# Replacements in a minibinder against Plasmodium falciparum P230

The target is a 6-Cys domain of gametocyte surface protein P230 from Plasmodium falciparum.

Target sequence: IIHGCDFLYLENQTNDAISNNNNNSYSIFTHNKNTENNLICDISLIPKTVIGIKCPNKKLNPQTCFDEVYYVKQEDVPSKTITADKYNTFSKDKIGNILKNAISINNPDEKDNTYTYLILPEKFEEELIDTKKVLACTCDNKYIIHMKIEKSTMDKIKIDEK

Starting binder, the first parent: MSEEDREIFKELLEEIEEEIGINKDDPKIVEILKILKEQVELHAKEGSDEAHIFKQIFKNLIKKIN

This is the structural model for those sequences.
């Protein structure tokens, strides 16, 4: 299972808290739902992995996410109050300026081109770890992916399994 | 995991290894291809249903580095 944000799955969940959503009970992504805001998907980035986003109506912001992302202080995008439209007030940045050697795959399968992927590099620059900043994109003017680089997550997971 | 997925994973790993050989003189491309190879190996070992996704990721990666 690929780490990522399946916003089609979240879309089916947000409209009915008690509904049994059998149409989307299976997702190819695993993600942590933000407990303060159910429109936010939180991802802790792990080197040498692939993450993804499924955006049902293909309206990513930045349009070329993950090639461009918002890289912002967590205090400027508080979970309780942030909305997708607020990201238009921030500056875009190229992923390569933040995560050296990360590769965004923006146009996968034409039949289901709602997916975008990010291949994460072998290591992250030390100054990026636990910075109190997030890499962010939005989906369909509603959903938000927040990507963080957290030392605690990397310490818990043995990545080198050869 | 379906038999089809198993075949796709096997063919994909062979193709990634060939591409590593083709690009052996470019360490940035080799690093990326090895990362993808390791992810494909992990998901194949776990018996996951995602073979078509990794095939598409590889196809688009090759377009991007060419």
């Amino acid at each position: 299972i690929i780490h990522g944000c399946d916003f089609l799955y979240l879309e089916n969940q947000t409209n009915d808290a008690i509904s049994n959503n059998n149409n989307n009970s299976y997702s190819i992504f695993t993600h942590n739902k933000n407990t303060e805001n159910n429109l936010i998907c939180d991802i802790s980035l792990i080197p040498k992995t692939v993450i993804g986003i499924k955006c049902p109506n293909k309206k990513l912001n930045p349009q070329t996410c993950f090639d461009e992302v918002y890289y912002v202080k967590q205090e400027d995008v508080p979970s309780k109050t942030i909305t997708a439209d607020k990201y238009n007030t921030f500056s875009k940045d190229k992923i390569g300026n933040i995560l050296k050697n990360a590769i965004s795959i923006n146009n996968p399968d034409e039949k289901d081109n709602t997916y975008t992927y990010l291949i994460l590099p072998e290591k992250f620059e030390e100054e990026l770890i636990d910075t109190k900043k997030v890499l962010a994109c939005t989906c369909d003017n509603k959903y938000i992916i927040h990507m963080k680089i957290e030392k605690s997550t990397m310490d818990k997971i043995k990545i080198d399994e050869k | 995991m379906s038999e089809e997925d198993r075949e796709i994973f096997k063919e994909l790993l062979e193709e990634i290894e060939e591409e590593i050989g083709i690009n052996k003189d470019d360490p940035k491309i080799v690093e990326i291809l090895k990362i993808l190879k390791e992810q494909v190996e992990l998901h194949a070992k776990e018996g996951s249903d995602e073979a078509h996704i990794f095939k598409q990721i590889f196809k688009n990666l090759i377009k991007k580095i060419n």

Every structure and binding outcome here is predicted by computation rather than measured.

## Design 1: K to N at position 28, Q to H at position 39

Are these helix 2 replacements tolerated without loss of predicted affinity?

Result: No, predicted affinity falls sharply. In the parent, K28 grazes target N101, while Q39 hydrogen-bonds to the target's K48 backbone and rests against T49. The new binder cannot be placed reliably. Histidine may fail to reproduce glutamine's hydrogen bond, but neither replacement is tested alone.

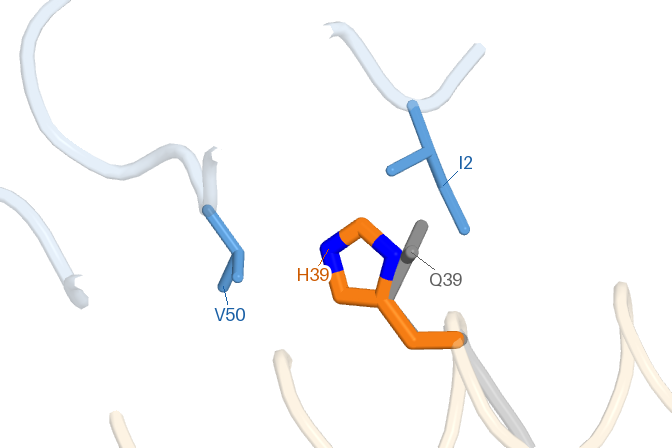
Q to H at position 39, with the old side chain gray, the new one orange, and target I2 and V50 blue. Each close-up shows one of several predicted models, with close polar atoms joined by dashes; the text counts only contacts that most of the models share.

## Design 2: E to K at position 18, I to V at position 35

Before this pair goes on the order sheet, is it expected to hurt binding?

Result: No, it is predicted to help, and this design becomes the parent. Position 18, in helix 1, makes no lasting target contact either way. In helix 2, V35 keeps isoleucine's contacts with target K48 and I119 but gives up P121, and binder E31 gains a hydrogen bond to target N101. The smaller hydrophobic side chain may seat the helix better, though K18 could also contribute.

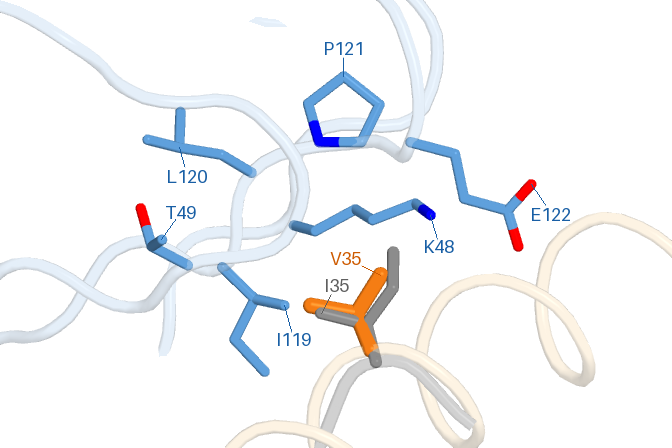
I to V at position 35, with target K48, I119 and P121.

## Design 3: I to L at position 32, V to Y at position 35

What verdict describes the predicted binding consequence of these helix 2 replacements?

Result: Decline, and a large one. The parent's I32 lies against target I103 and I119, and its V35 against target K48 and I119. No trustworthy pose emerges afterward. Tyrosine may be too bulky here, and leucine's different branching may also matter.

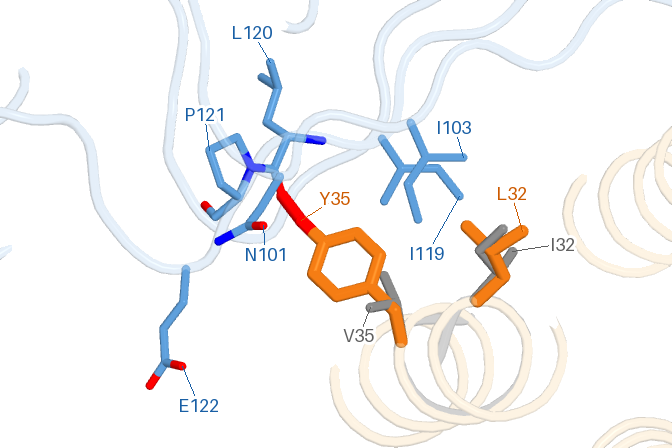
V to Y at position 35 and I to L at position 32, with target I103 and I119.

## Design 4: E to K at position 31, Q to S at 39, I to Y at 53, N to I at 60

Does modelled affinity withstand these replacements in helices 2 and 3?

Result: No, it drops steeply, and the pose becomes uncertain. The parent's E31 hydrogen-bonds to target N101 and the E122 backbone; its I53 meets target I2, I28 and Y117, and its N60 meets target I105 and P108. Reversing a charge, shortening binder Q39 or crowding a hydrophobic patch could each be responsible.

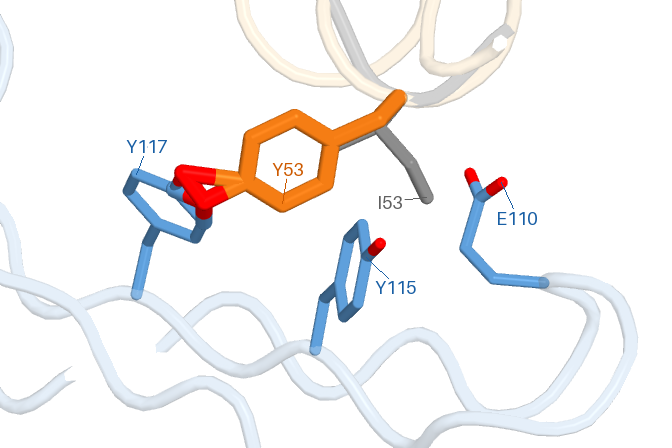
I to Y at position 53, with target E110, Y115 and Y117.

## Design 5: V to N at position 35, H to Y at position 43

Would ordering this helix 2 pair mean weaker predicted binding?

Result: Yes, predicted binding suffers. Binder N35 still touches target K48 but trades the I119 contact for a hydrogen bond to the L120 backbone. Binder Y43 retains the hydrogen bond to the target's I1 backbone and adds packing against I1 and I2, while binder E38 gains a salt bridge to target K48. Putting a polar amide in a hydrophobic site may cost more than these additions repay.

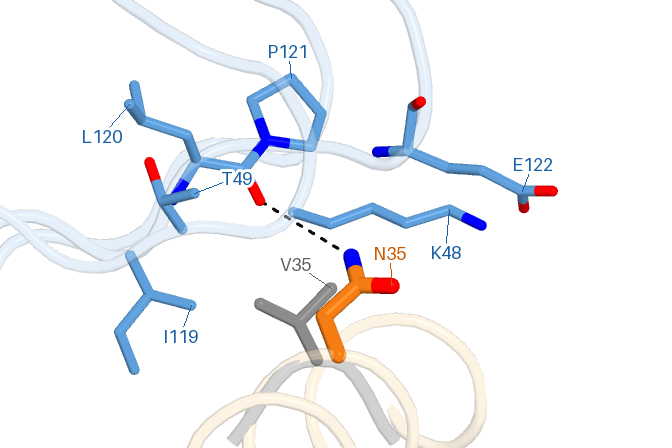
V to N at position 35, with target K48, I119 and L120.

## Design 6: I to T at position 32, V to F at 35, H to Y at 43, L to F at 61

What happens to computed binding?

Result: Decline, by a wide margin, with no dependable pose. The parent's I32 and L61 share target I103 from helices 2 and 3. Threonine offers less hydrophobic surface and the phenylalanines demand more room, so several replacements could spoil the fit.

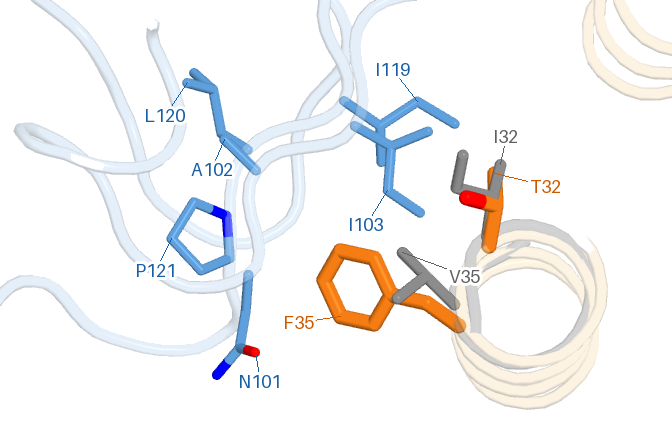
V to F at position 35 and I to T at position 32, with target I103 and I119.

## Design 7: L to I at position 13, V to T at 35, D to G at 49, N to G at 60

Can the binder take these replacements and keep its predicted affinity?

Result: Probably not. Positions 13 (helix 1) and 49 (a loop) have no stable target contact before or after. Binder T35 keeps valine's contacts and adds target T49, while binder G60 only brushes target I105 and P108. Binder E31 loses its hydrogen bond to target N101. Threonine is shaped like valine, so its polarity is a possible cause.

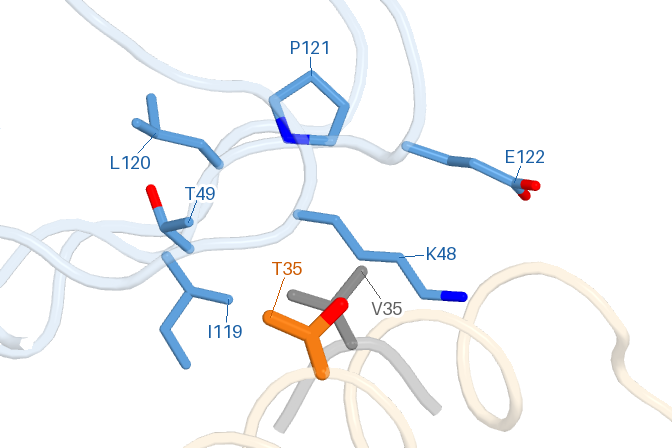
V to T at position 35, with target K48, T49 and I119.

## Design 8: V to W at position 35, H to L at position 43

Before this pair is ordered, is it predicted to harm binding?

Result: Yes, severely, and the binder finds no convincing placement. Tryptophan likely overfills valine's space beside target K48 and I119. Leucine's side chain also cannot hydrogen-bond to the target's I1 backbone, the partner of the parent's H43.

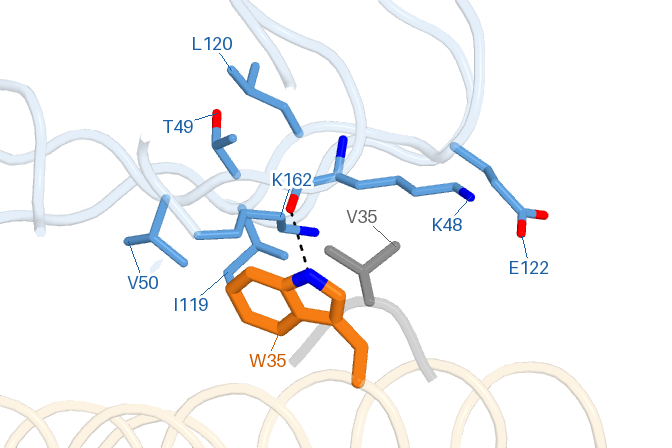
V to W at position 35, with target K48, V50 and I119.

## Design 9: K to R at position 34, N to G at position 60

Which word sums up the modelled effect on binding?

Result: Improvement, and both replacements carry forward. In helix 2, K34 has no persistent target contact, whereas R34 just reaches target E122, an opposite charge. In helix 3, G60 gives up most of asparagine's packing against target I105 and P108. Charge attraction or relief of crowding might help, but the contacts do not clearly explain the gain.

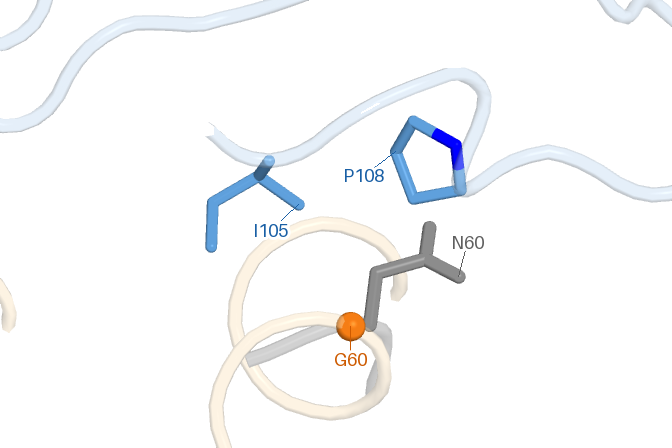
N to G at position 60, with target I105 and P108.

## Design 10: G to E at position 21, K to R at position 59

Are these replacements in helices 1 and 3 tolerated?

Result: Yes, with predicted affinity about unchanged. Neither position engages the target steadily with either side chain, which fits a neutral outcome. The parent stays.

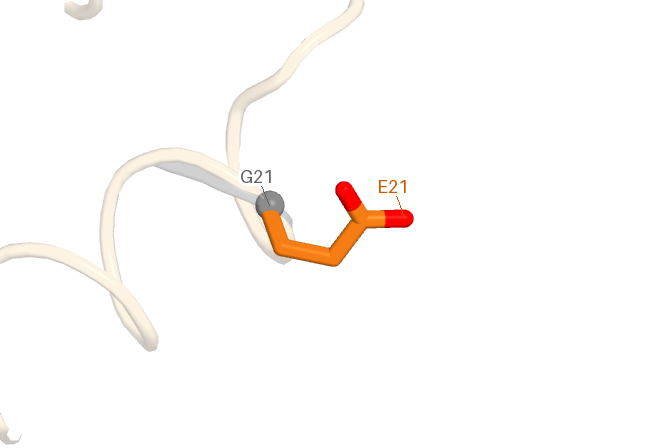
G to E at position 21, with no target residue close enough to draw.

## Design 11: E to K at position 31, I to W at 32, Q to H at 39, F to Y at 54

Should someone ordering this set expect binding to suffer?

Result: Yes, predicted binding is far weaker. Binder K31 loses glutamate's hydrogen bonds to target N101 and E122. Binder W32 keeps target I103 and bonds to the N101 backbone but loses I119. Binder H39 touches target T49 and V50 without glutamine's bond to the K48 backbone, while binder Y54 meets target I2 as phenylalanine does. The lost hydrogen bonds and packing plausibly share the blame.

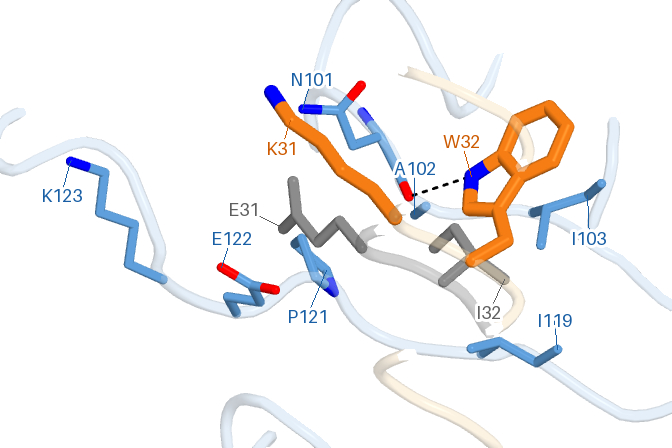
I to W at position 32 and E to K at position 31, with target N101, I103 and E122.

## Design 12: E to M at position 46, E to T at 50, K to R at 55, Q to N at 56

What is the predicted binding consequence?

Result: Improvement, though slight, and this design becomes the parent. In helix 3, N56 preserves glutamine's packing against target P108 and D109 and adds a hydrogen bond to D109; binder I57 also picks up target I119. Binder positions 46 and 50 loosen their contact with target I1, and position 55 still has no steady partner. The shorter amide may suit this target loop, but its effect is not isolated.

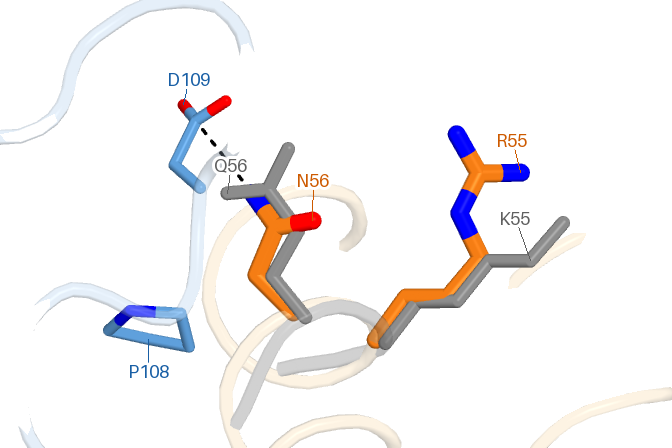
Q to N at position 56 and K to R at position 55, with target P108 and D109.

## Design 13: E to Q at position 19, G to E at 21, K to A at 45, N to Q at 66

Is computed affinity preserved through these replacements?

Result: Yes, it is essentially unchanged, and the parent stays. None of these positions holds a target contact before or after. Elsewhere, binder R34 loses a salt bridge to target E122 and binder K28 its packing against target N101, suggesting that neither contact is essential.

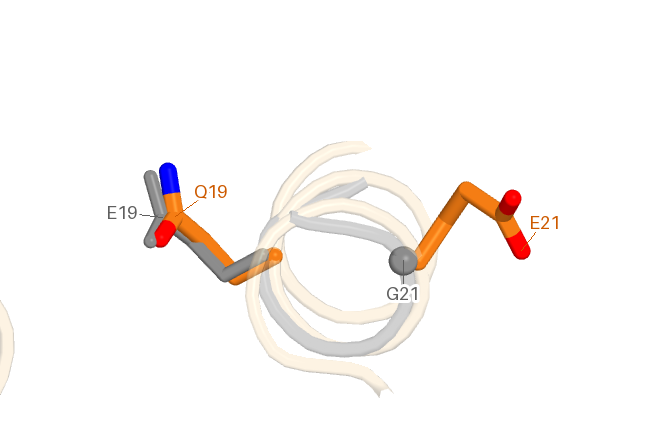
E to Q at position 19 and G to E at position 21, with no target residue close enough to draw.

## Design 14: V to H at position 35, H to Y at 43, I to F at 53, N to R at 56

Before this set goes on an order, does it hurt predicted binding?

Result: Yes, greatly, and no reliable pose remains. The parent fits V35 against target K48 and I119, H43 against target I1, I53 against target I2, I28 and Y117, and N56 against target P108 and D109. Every replacement is larger, so crowding is a reasonable inference.

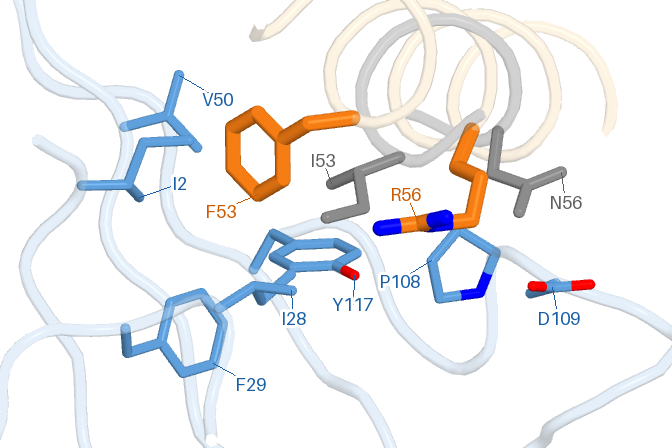
I to F at position 53 and N to R at position 56, with target I28, D109 and Y117.

## What this target wants from a binder

Design 12 is the overall best, predicted to bind far better than the start.

Final sequence: MSEEDREIFKELLEEIEKEIGINKDDPKIVEILRVLKEQVELHAKMGSDTAHIFRNIFKGLIKKIN

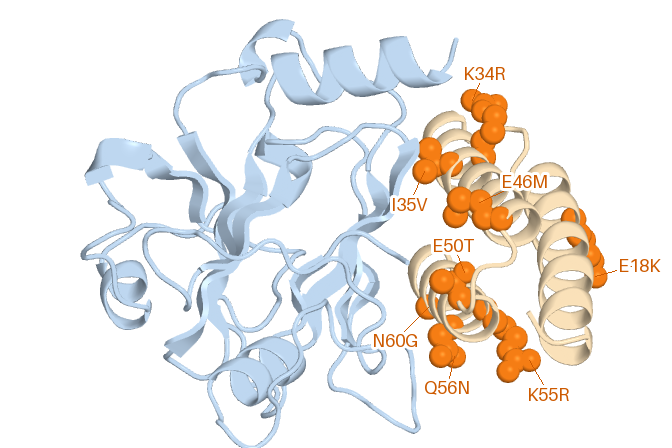
The final complex, with the target pale blue, the binder pale orange and side chains that differ from the start as orange spheres.

The predictions favor aliphatic side chains at binder I32, V35, I53, I57 and L61, covering target I103, I105, Y117 and I119, with binder H43 and F54 against target I1 and I2. Position 35 appears to want something small and nonpolar: designs with a ring there fare far worse, and those with asparagine or probably threonine also lose, although other replacements always accompany them.

Around this core, the favored binder keeps polar anchors: E31 bonds to target N101 and the E122 backbone, Q39 to the target's K48 backbone, N56 to target D109, and K64 to target D67 and the S104 backbone. R34 and G60 are favored as a pair. The predictions argue against enlarging the core residues or replacing binder E31 and Q39, while replacements confined to positions away from the target make little difference.